Scientist: The target is the hydrogenase assembly protein HypC, from the Terrabacteria group, and the binder is a nanobody.

Target sequence: MCLGVPGKIIEIYEKDGLPMAKVDFGAGVIRETCLAYIPEAKPGDWTVIHVGFALNLLSEEEAQETLALLKEIVDLGEELGPEVGRDATVSNP

Starting design: QLQLVESGGGLVQAGGSMRLSCAASRNTFFSAVGWHRQAPGKQRELVAKIDILGTGYADSVKGRFTISRDNTKNTVYLQMNSLKVEDTAVYYCAAVVFLNGRAYWGQGTQVTVSS

Backbone model:
Amino acid sequence: MCLGVPGKIIEIYEKDGLPMAKVDFGAGVIRETCLAYIPEAKPGDWTVIHVGFALNLLSEEEAQETLALLKEIVDLGEELGPEVGRDATVSNP
Amino acid sequence: QLQLVESGGGLVQAGGSMRLSCAASRNTFFSAVGWHRQAPGKQRELVAKIDILGTGYADSVKGRFTISRDNTKNTVYLQMNSLKVEDTAVYYCAAVVFLNGRAYWGQGTQVTVSS
Repeated sequence: MCLGVPGKIIEIYEKDGLPMAKVDFGAGVIRETCLAYIPEAKPGDWTVIHVGFALNLLSEEEAQETLALLKEIVDLGEELGPEVGRDATVSNP
Repeated sequence: QLQLVESGGGLVQAGGSMRLSCAASRNTFFSAVGWHRQAPGKQRELVAKIDILGTGYADSVKGRFTISRDNTKNTVYLQMNSLKVEDTAVYYCAAVVFLNGRAYWGQGTQVTVSS
């Protein structure tokens, strides 16, 4: 469920003739993606991934604004979300 | 140039109801949406949200406000019931667009609750 979450490109490489990247989403989450649609991408850039492809770049400011809004939204629903984290261990903020 | 447009604000008596709308200027899918408000002299606060995990509400509005979405109109609503004078604020919608990962904010709509 990667729903519009920005990730930071940390490595670019070639695989089978295609430009590829490793993208860091924080908390140890690294995803690989194809950069064919944004060949200008460089390590340190921000992107979003859909079905194995990175489609656009975000500025640092844009990425941080999105991440801040998403955190606020998630935090509001953490105790009231649909049963999330109620598998007998209470999920606290 | 995607824009979020709020509507539905205005003057209402305490105990009354009002529905706010937040519409995208073009077809789009929001991965997350929030309604924020800012009263004069106060910090902006998130009062209602919708995302893939569902809805959520600030304690101050719980049971009185309901967020919903109509995907056929690319519109998100905030139904506000049992309004109180302390609900007086400028209300803003904010959303993250699924495909590009960018956050967008509306210009705000004034809600004034008179006693």

How does this design sit on HypC?

Colleague: Every structure and outcome here is a computational prediction, not a measurement. Numbering runs sequentially along each chain, without an antibody scheme. The binder's CDR3 lies against the target's helical Glu62, Glu65, Thr66, Leu69 and Leu70, and reaches its loop residues Leu3, His50 and Asn56. CDR1, CDR2 and framework residues gather around target Glu72, Ile73 and Leu76. Each trial builds on the best design so far, the reference.

Scientist: Does F29E/I52M bind more tightly or more loosely than the start?

Colleague: Far more tightly, by prediction, and it becomes the reference. Binder position 29, in CDR1, has no steady contact either way. In CDR2, Met52 gives up Ile52's packing against target Leu3, while binder Leu99 gains packing against target His50. These contacts don't readily explain so large a gain.

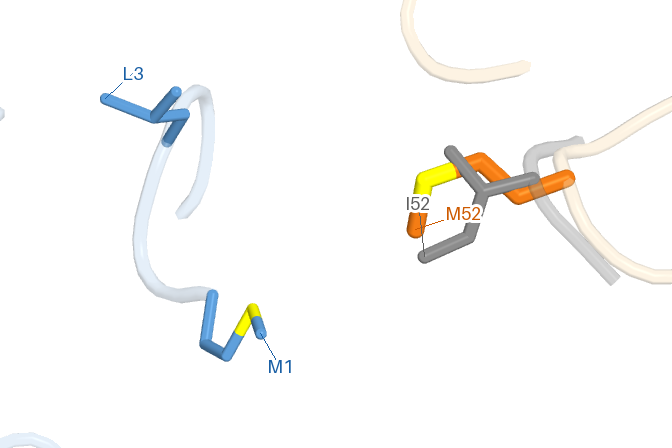
I52M near target Met1 and Leu3, with the old side chain gray, the new one orange and target residues blue. Only one of the repeated predictions is pictured each time, with dashes for its possible hydrogen bonds; some don't hold up in repeat predictions, and the text doesn't count them.

Scientist: Does V33I/T55I make the binder stick better?

Colleague: No, predicted binding is worse. Binder residue 33 only grazes target Ile73, before and after. Position 55 loses its hydroxyl and trades a faint contact with target Arg86 for one with Glu78. Such marginal contacts leave the cause unclear.

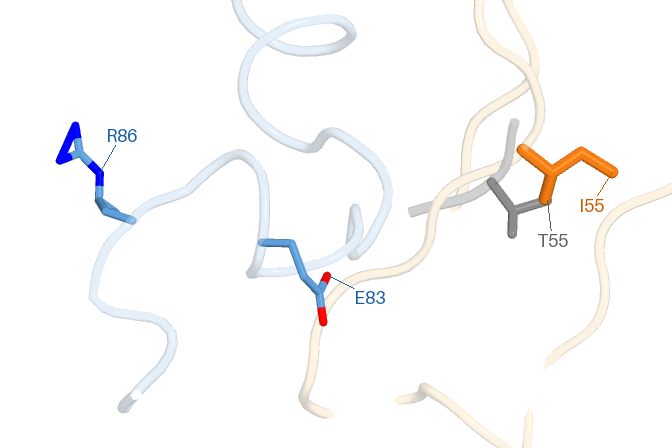
T55I with target Glu83 and Arg86.

Scientist: How does Y57I/N100Y compare with the reference?

Colleague: Its predicted affinity falls far short. Binder position 57 still just brushes target Leu76. In CDR3, Tyr100 keeps the backbone hydrogen bond to target Asn56 and adds packing against it. The ring may be awkward there, but the two changes can't be separated.

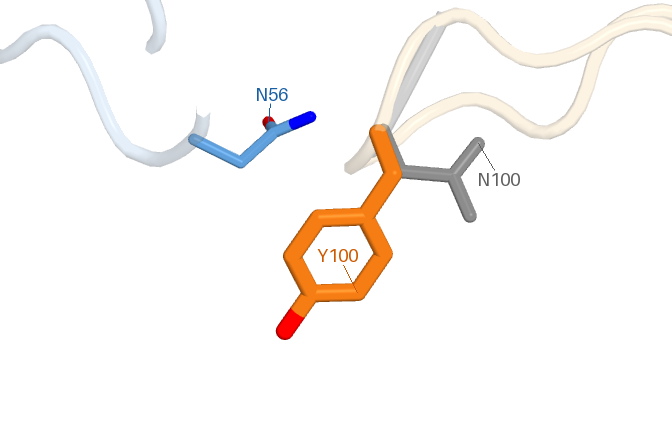
N100Y beside target Asn56.

Scientist: Is binding gained or reduced with F98W/N100M?

Colleague: Greatly reduced, in the model. Binder Trp98 covers target Leu3 and His50 as Phe98 did, and also reaches Cys2. Binder Met100 retains the backbone bond to target Asn56. With those contacts kept, I suspect this part of CDR3 handles extra bulk poorly.

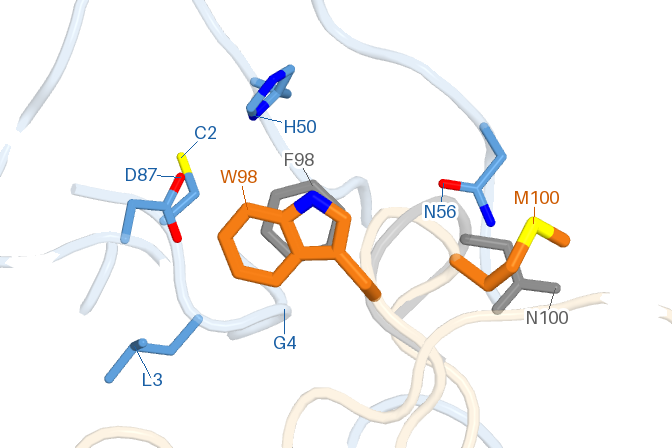
F98W/N100M with target Cys2, Leu3, His50 and Asn56.

Scientist: Does T55Y/F98Y bind more tightly or more loosely?

Colleague: More loosely, as predicted here. Binder Tyr98 adds a hydroxyl but still rests against target Leu3 and His50. Binder Tyr55 skims target Gly77 and Glu79 instead of Arg86. The pose shifts, perhaps to accommodate one of the larger side chains.

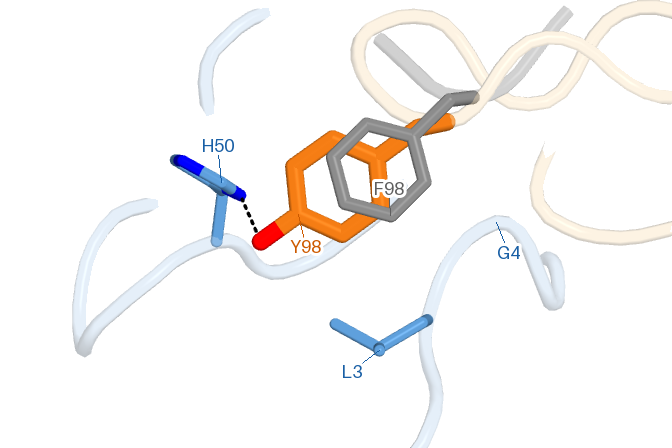
F98Y with target Leu3, Gly4 and His50.

Scientist: Does G101S/A103R improve binding?

Colleague: No, computed binding is far worse. In the reference, binder Gly101 and Ala103 both hydrogen-bond through their backbones to target Thr66, and Ala103 lies against target Glu65. The variant can't be placed reliably. Arginine might seem suited to a nearby glutamate, but this close approach probably leaves little room.

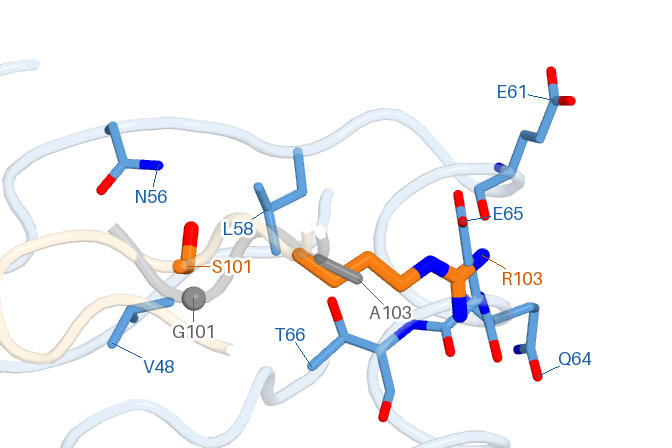
G101S/A103R laid onto the reference pose, near target Glu65 and Thr66.

Scientist: How does L53I/G101N compare in affinity?

Colleague: It is predicted to fall far below the reference. Binder Leu53 had no steady contact, whereas Gly101 bonded to target Thr66. No dependable pose emerges. Losing glycine's small size and backbone freedom is the likelier cause, though it isn't isolated.

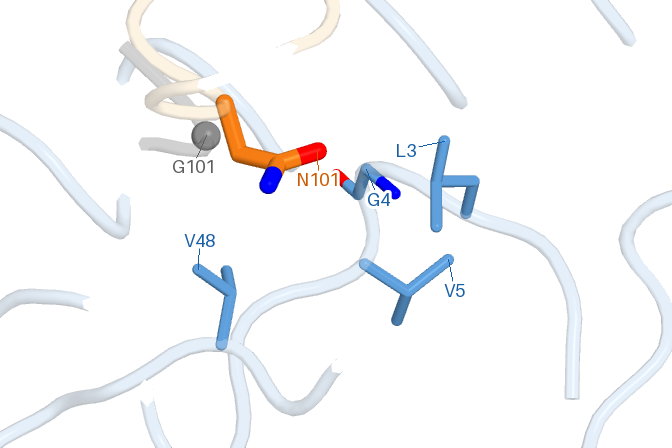
G101N with target Leu3, Gly4, Val5 and Val48.

Scientist: Is binding gained or reduced with N100Y/R102N?

Colleague: Sharply reduced, by prediction. Binder Arg102 formed a salt bridge with target Glu62, packed against it and Leu58, and hydrogen-bonded to the Leu57 backbone. Asparagine lacks that charge and reach. Binder Tyr100 may also contribute, and the pose is too uncertain to tell whether the bond to target Asn56 survives.

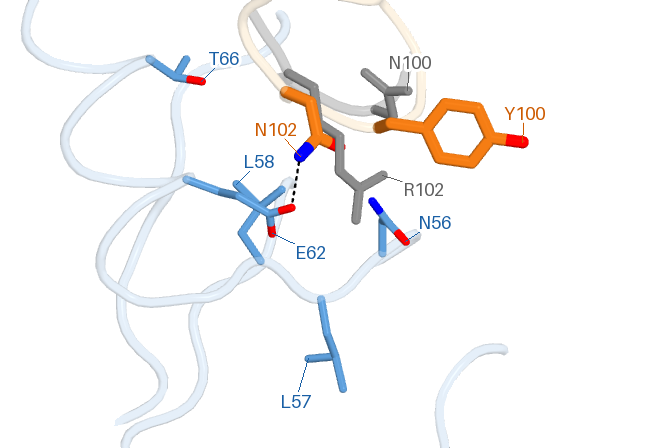
N100Y/R102N with target Asn56, Leu57, Leu58 and Glu62.

Scientist: Does A32L/D51S hold more tightly or more loosely?

Colleague: More loosely, in the model. Binder Ala32 and Asp51 both lay against target Ile73. The new Leu32 still does, but the shorter Ser51 loses contact. The pose shifts, with binder Trp105 gaining target Leu69 and binder Val96 losing target Leu70. The pair may disturb how the binder sits on the helix.

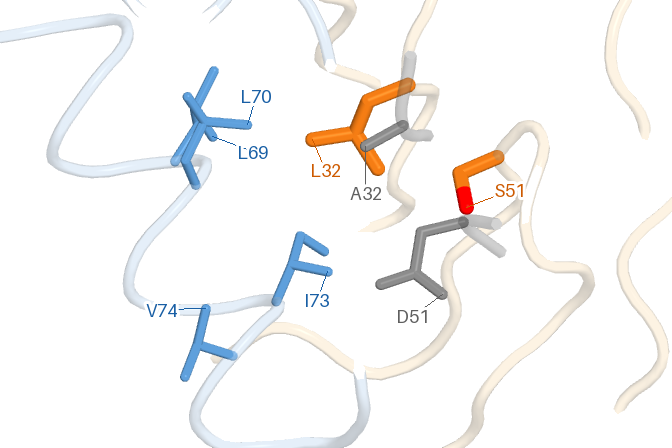
A32L/D51S with target Leu69, Leu70 and Ile73.

Scientist: Does V33I/F98A make it stick better?

Colleague: Yes, predicted binding improves, and both changes join F29E/I52M in the reference. Binder residue 33 still only grazes target Ile73. Binder Ala98 gives up the ring's contact with target His50, keeps Leu3 and gains a backbone-to-backbone hydrogen bond with Gly4. Removing the ring plausibly lets the main chains meet. V33I also appeared in a losing pair, which points toward F98A without isolating it.

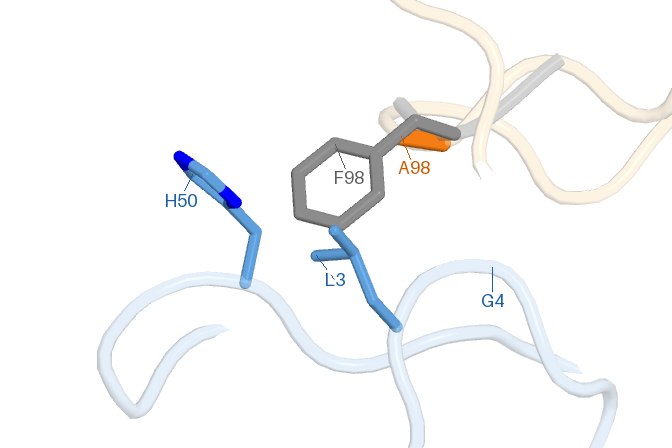
F98A with target Leu3, Gly4 and His50.

Scientist: How does L99Y/N100P compare with this reference?

Colleague: Its expected affinity is far lower. Binder Leu99 nestled against target His50 and Leu55, whereas Tyr99 meets target Asn56 and Leu58 in a different pose. Binder Pro100 loses the backbone bond to target Asn56. Proline has no amide hydrogen and restricts the backbone, which could reshape the loop.

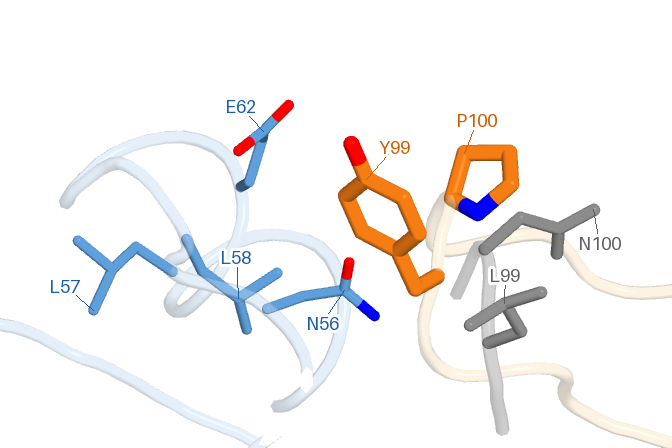
L99Y/N100P near target Asn56 and Leu58, with the old binder laid onto the new pose.

Scientist: Is binding gained or reduced with Y57F/L99W?

Colleague: Neither; it's predicted to be about the same, so the reference stays. Binder Phe57 still brushes target Leu76 but no longer Glu79. Binder Trp99 keeps target His50 and loses Leu55. Its broad ring may make up for that lost packing.

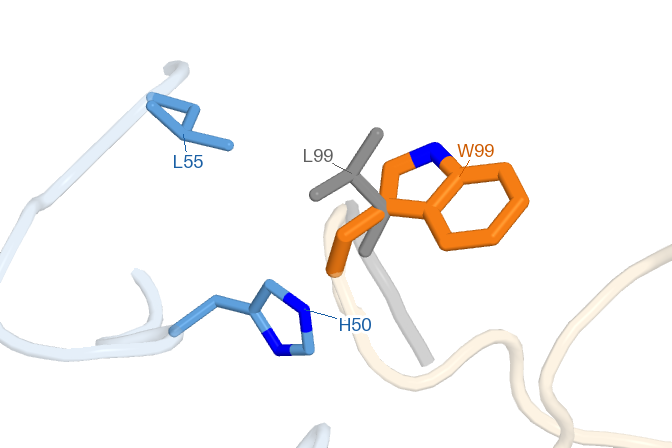
L99W with target His50 and Leu55.

Scientist: Does A94G/A103K bind more tightly or more loosely?

Colleague: Far more loosely, by prediction. Binder Gly94 lacks the methyl that touched target Leu69, and Lys103 puts a long chain where alanine sat close to target Glu65 and Thr66. Lost packing or crowding could be responsible, but there is no trustworthy pose to inspect.

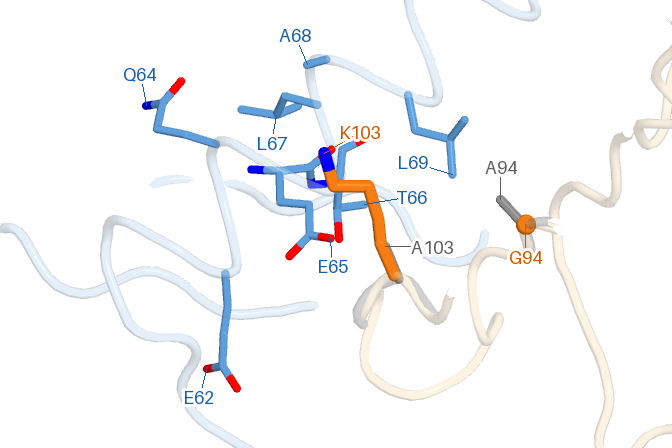
A94G/A103K laid onto the reference pose, near target Glu65, Thr66 and Leu69.

Scientist: Does G101M/A103L help it stick?

Colleague: No, modelled binding is far worse. Hydrophobic side chains replace the small binder residues whose backbones bonded to target Thr66, and the placement is again uncertain. Polar and charged replacements also fared badly, suggesting that size matters more than polarity here.

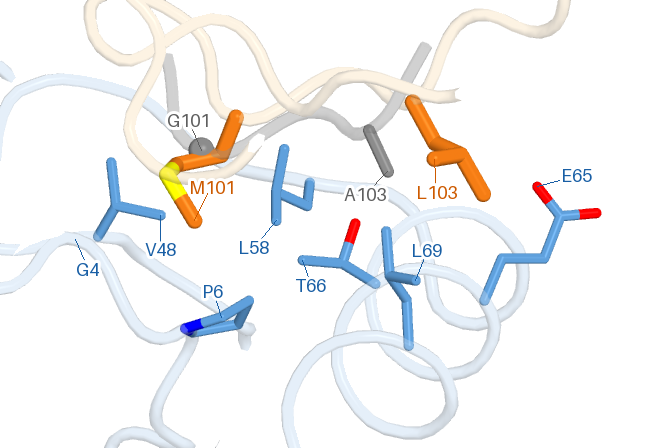
G101M/A103L with target Val48, Glu65, Thr66 and Leu69.

Scientist: How does A32M/N100Y compare?

Colleague: It trails the reference badly in predicted affinity. Binder Met32 keeps contact with target Ile73, and binder Tyr100 adds packing to its backbone bond with target Asn56. Binder Trp105 also gains target Leu69. The contacts don't explain the loss, and more touching need not mean a better fit.

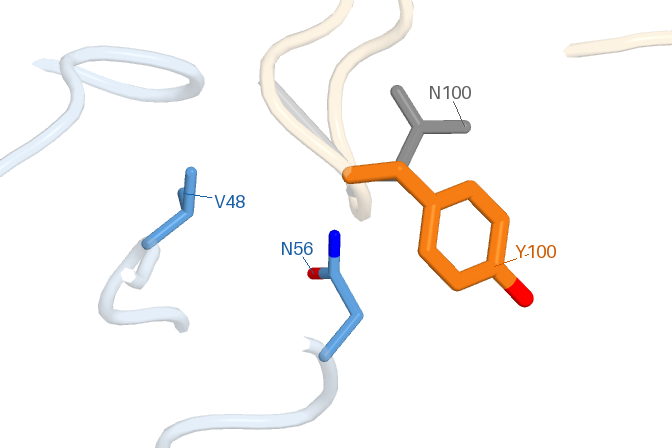
N100Y with target Val48 and Asn56.

Scientist: Is binding gained or reduced with A98V/N100Y?

Colleague: Much reduced, by prediction. Binder Val98 keeps target Leu3 but loses the backbone bond with Gly4, perhaps because its branched side chain holds the chains apart. Binder Tyr100 again bonds to and lies against target Asn56. Every variant carrying it fares far worse, so valine can't take all the blame.

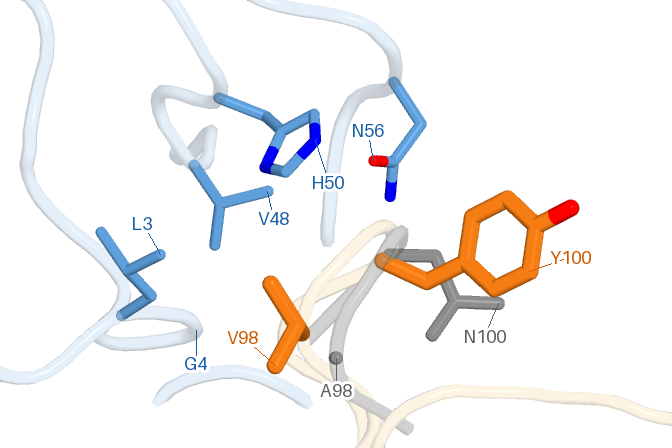
A98V/N100Y with target Leu3, Gly4 and Asn56.

Scientist: Does K49Q/G101H bind more tightly or more loosely?

Colleague: Far more loosely, in the model. Binder Lys49 lay along target Ile73 and Leu76, and binder Gly101 bonded to target Thr66. The variant has no convincing placement. Glutamine offers less hydrocarbon for packing, and histidine probably fits poorly, like the other replacements for this glycine.

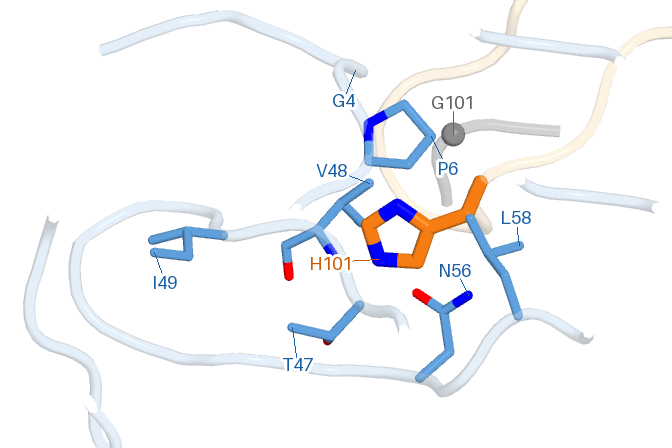
G101H laid onto the reference pose, near target Gly4, Pro6, Val48 and Leu58.

Scientist: Which design ranks highest overall?

Colleague: The one carrying F29E/V33I/I52M/F98A. It is predicted to bind far better than the start, with a confidently modelled interface.

Final design: QLQLVESGGGLVQAGGSMRLSCAASRNTEFSAIGWHRQAPGKQRELVAKIDMLGTGYADSVKGRFTISRDNTKNTVYLQMNSLKVEDTAVYYCAAVVALNGRAYWGQGTQVTVSS

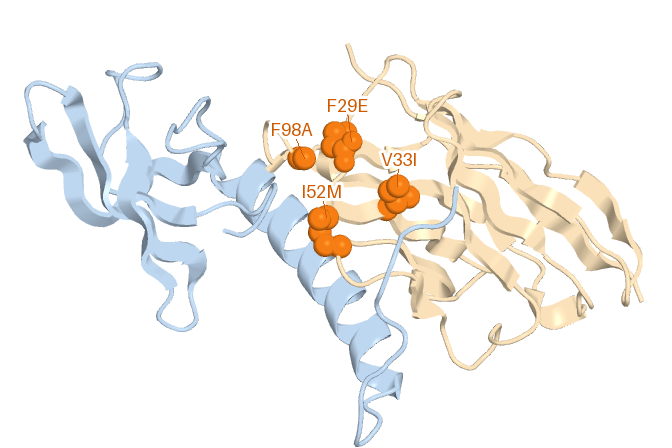
The final complex, with the target pale blue, the binder pale orange and side chains that differ from the start as orange spheres.

Scientist: What does this target want from a binder?

Colleague: The predictions favor a close-fitting CDR3, though paired changes make each position's preference an inference. They favor small binder residues where the backbone makes hydrogen bonds: Ala98 at target Gly4, and Gly101 and Ala103 at target Thr66. They also favor keeping binder Asn100 at target Asn56, and the long, positive Arg102 at target Glu62.

Hydrophobic packing surrounds those bonds. Binder Ala94 and Val96 cover target Leu69, and binder Leu99 meets target His50 and Leu55, with tryptophan apparently tolerated. Outside CDR3, binder Ala32, Leu46, Lys49 and Asp51 enclose target Ile73, while the binder's Ser31, His36 and Trp105 hydrogen-bond to target Leu3, Glu72 and Glu65, respectively.

The predictions argue against enlarging binder positions 32, 98, 101 or 103, putting bulky residues or proline at 100, and shortening Arg102. Leaving room for the backbone to approach appears to count for more than adding side-chain contact.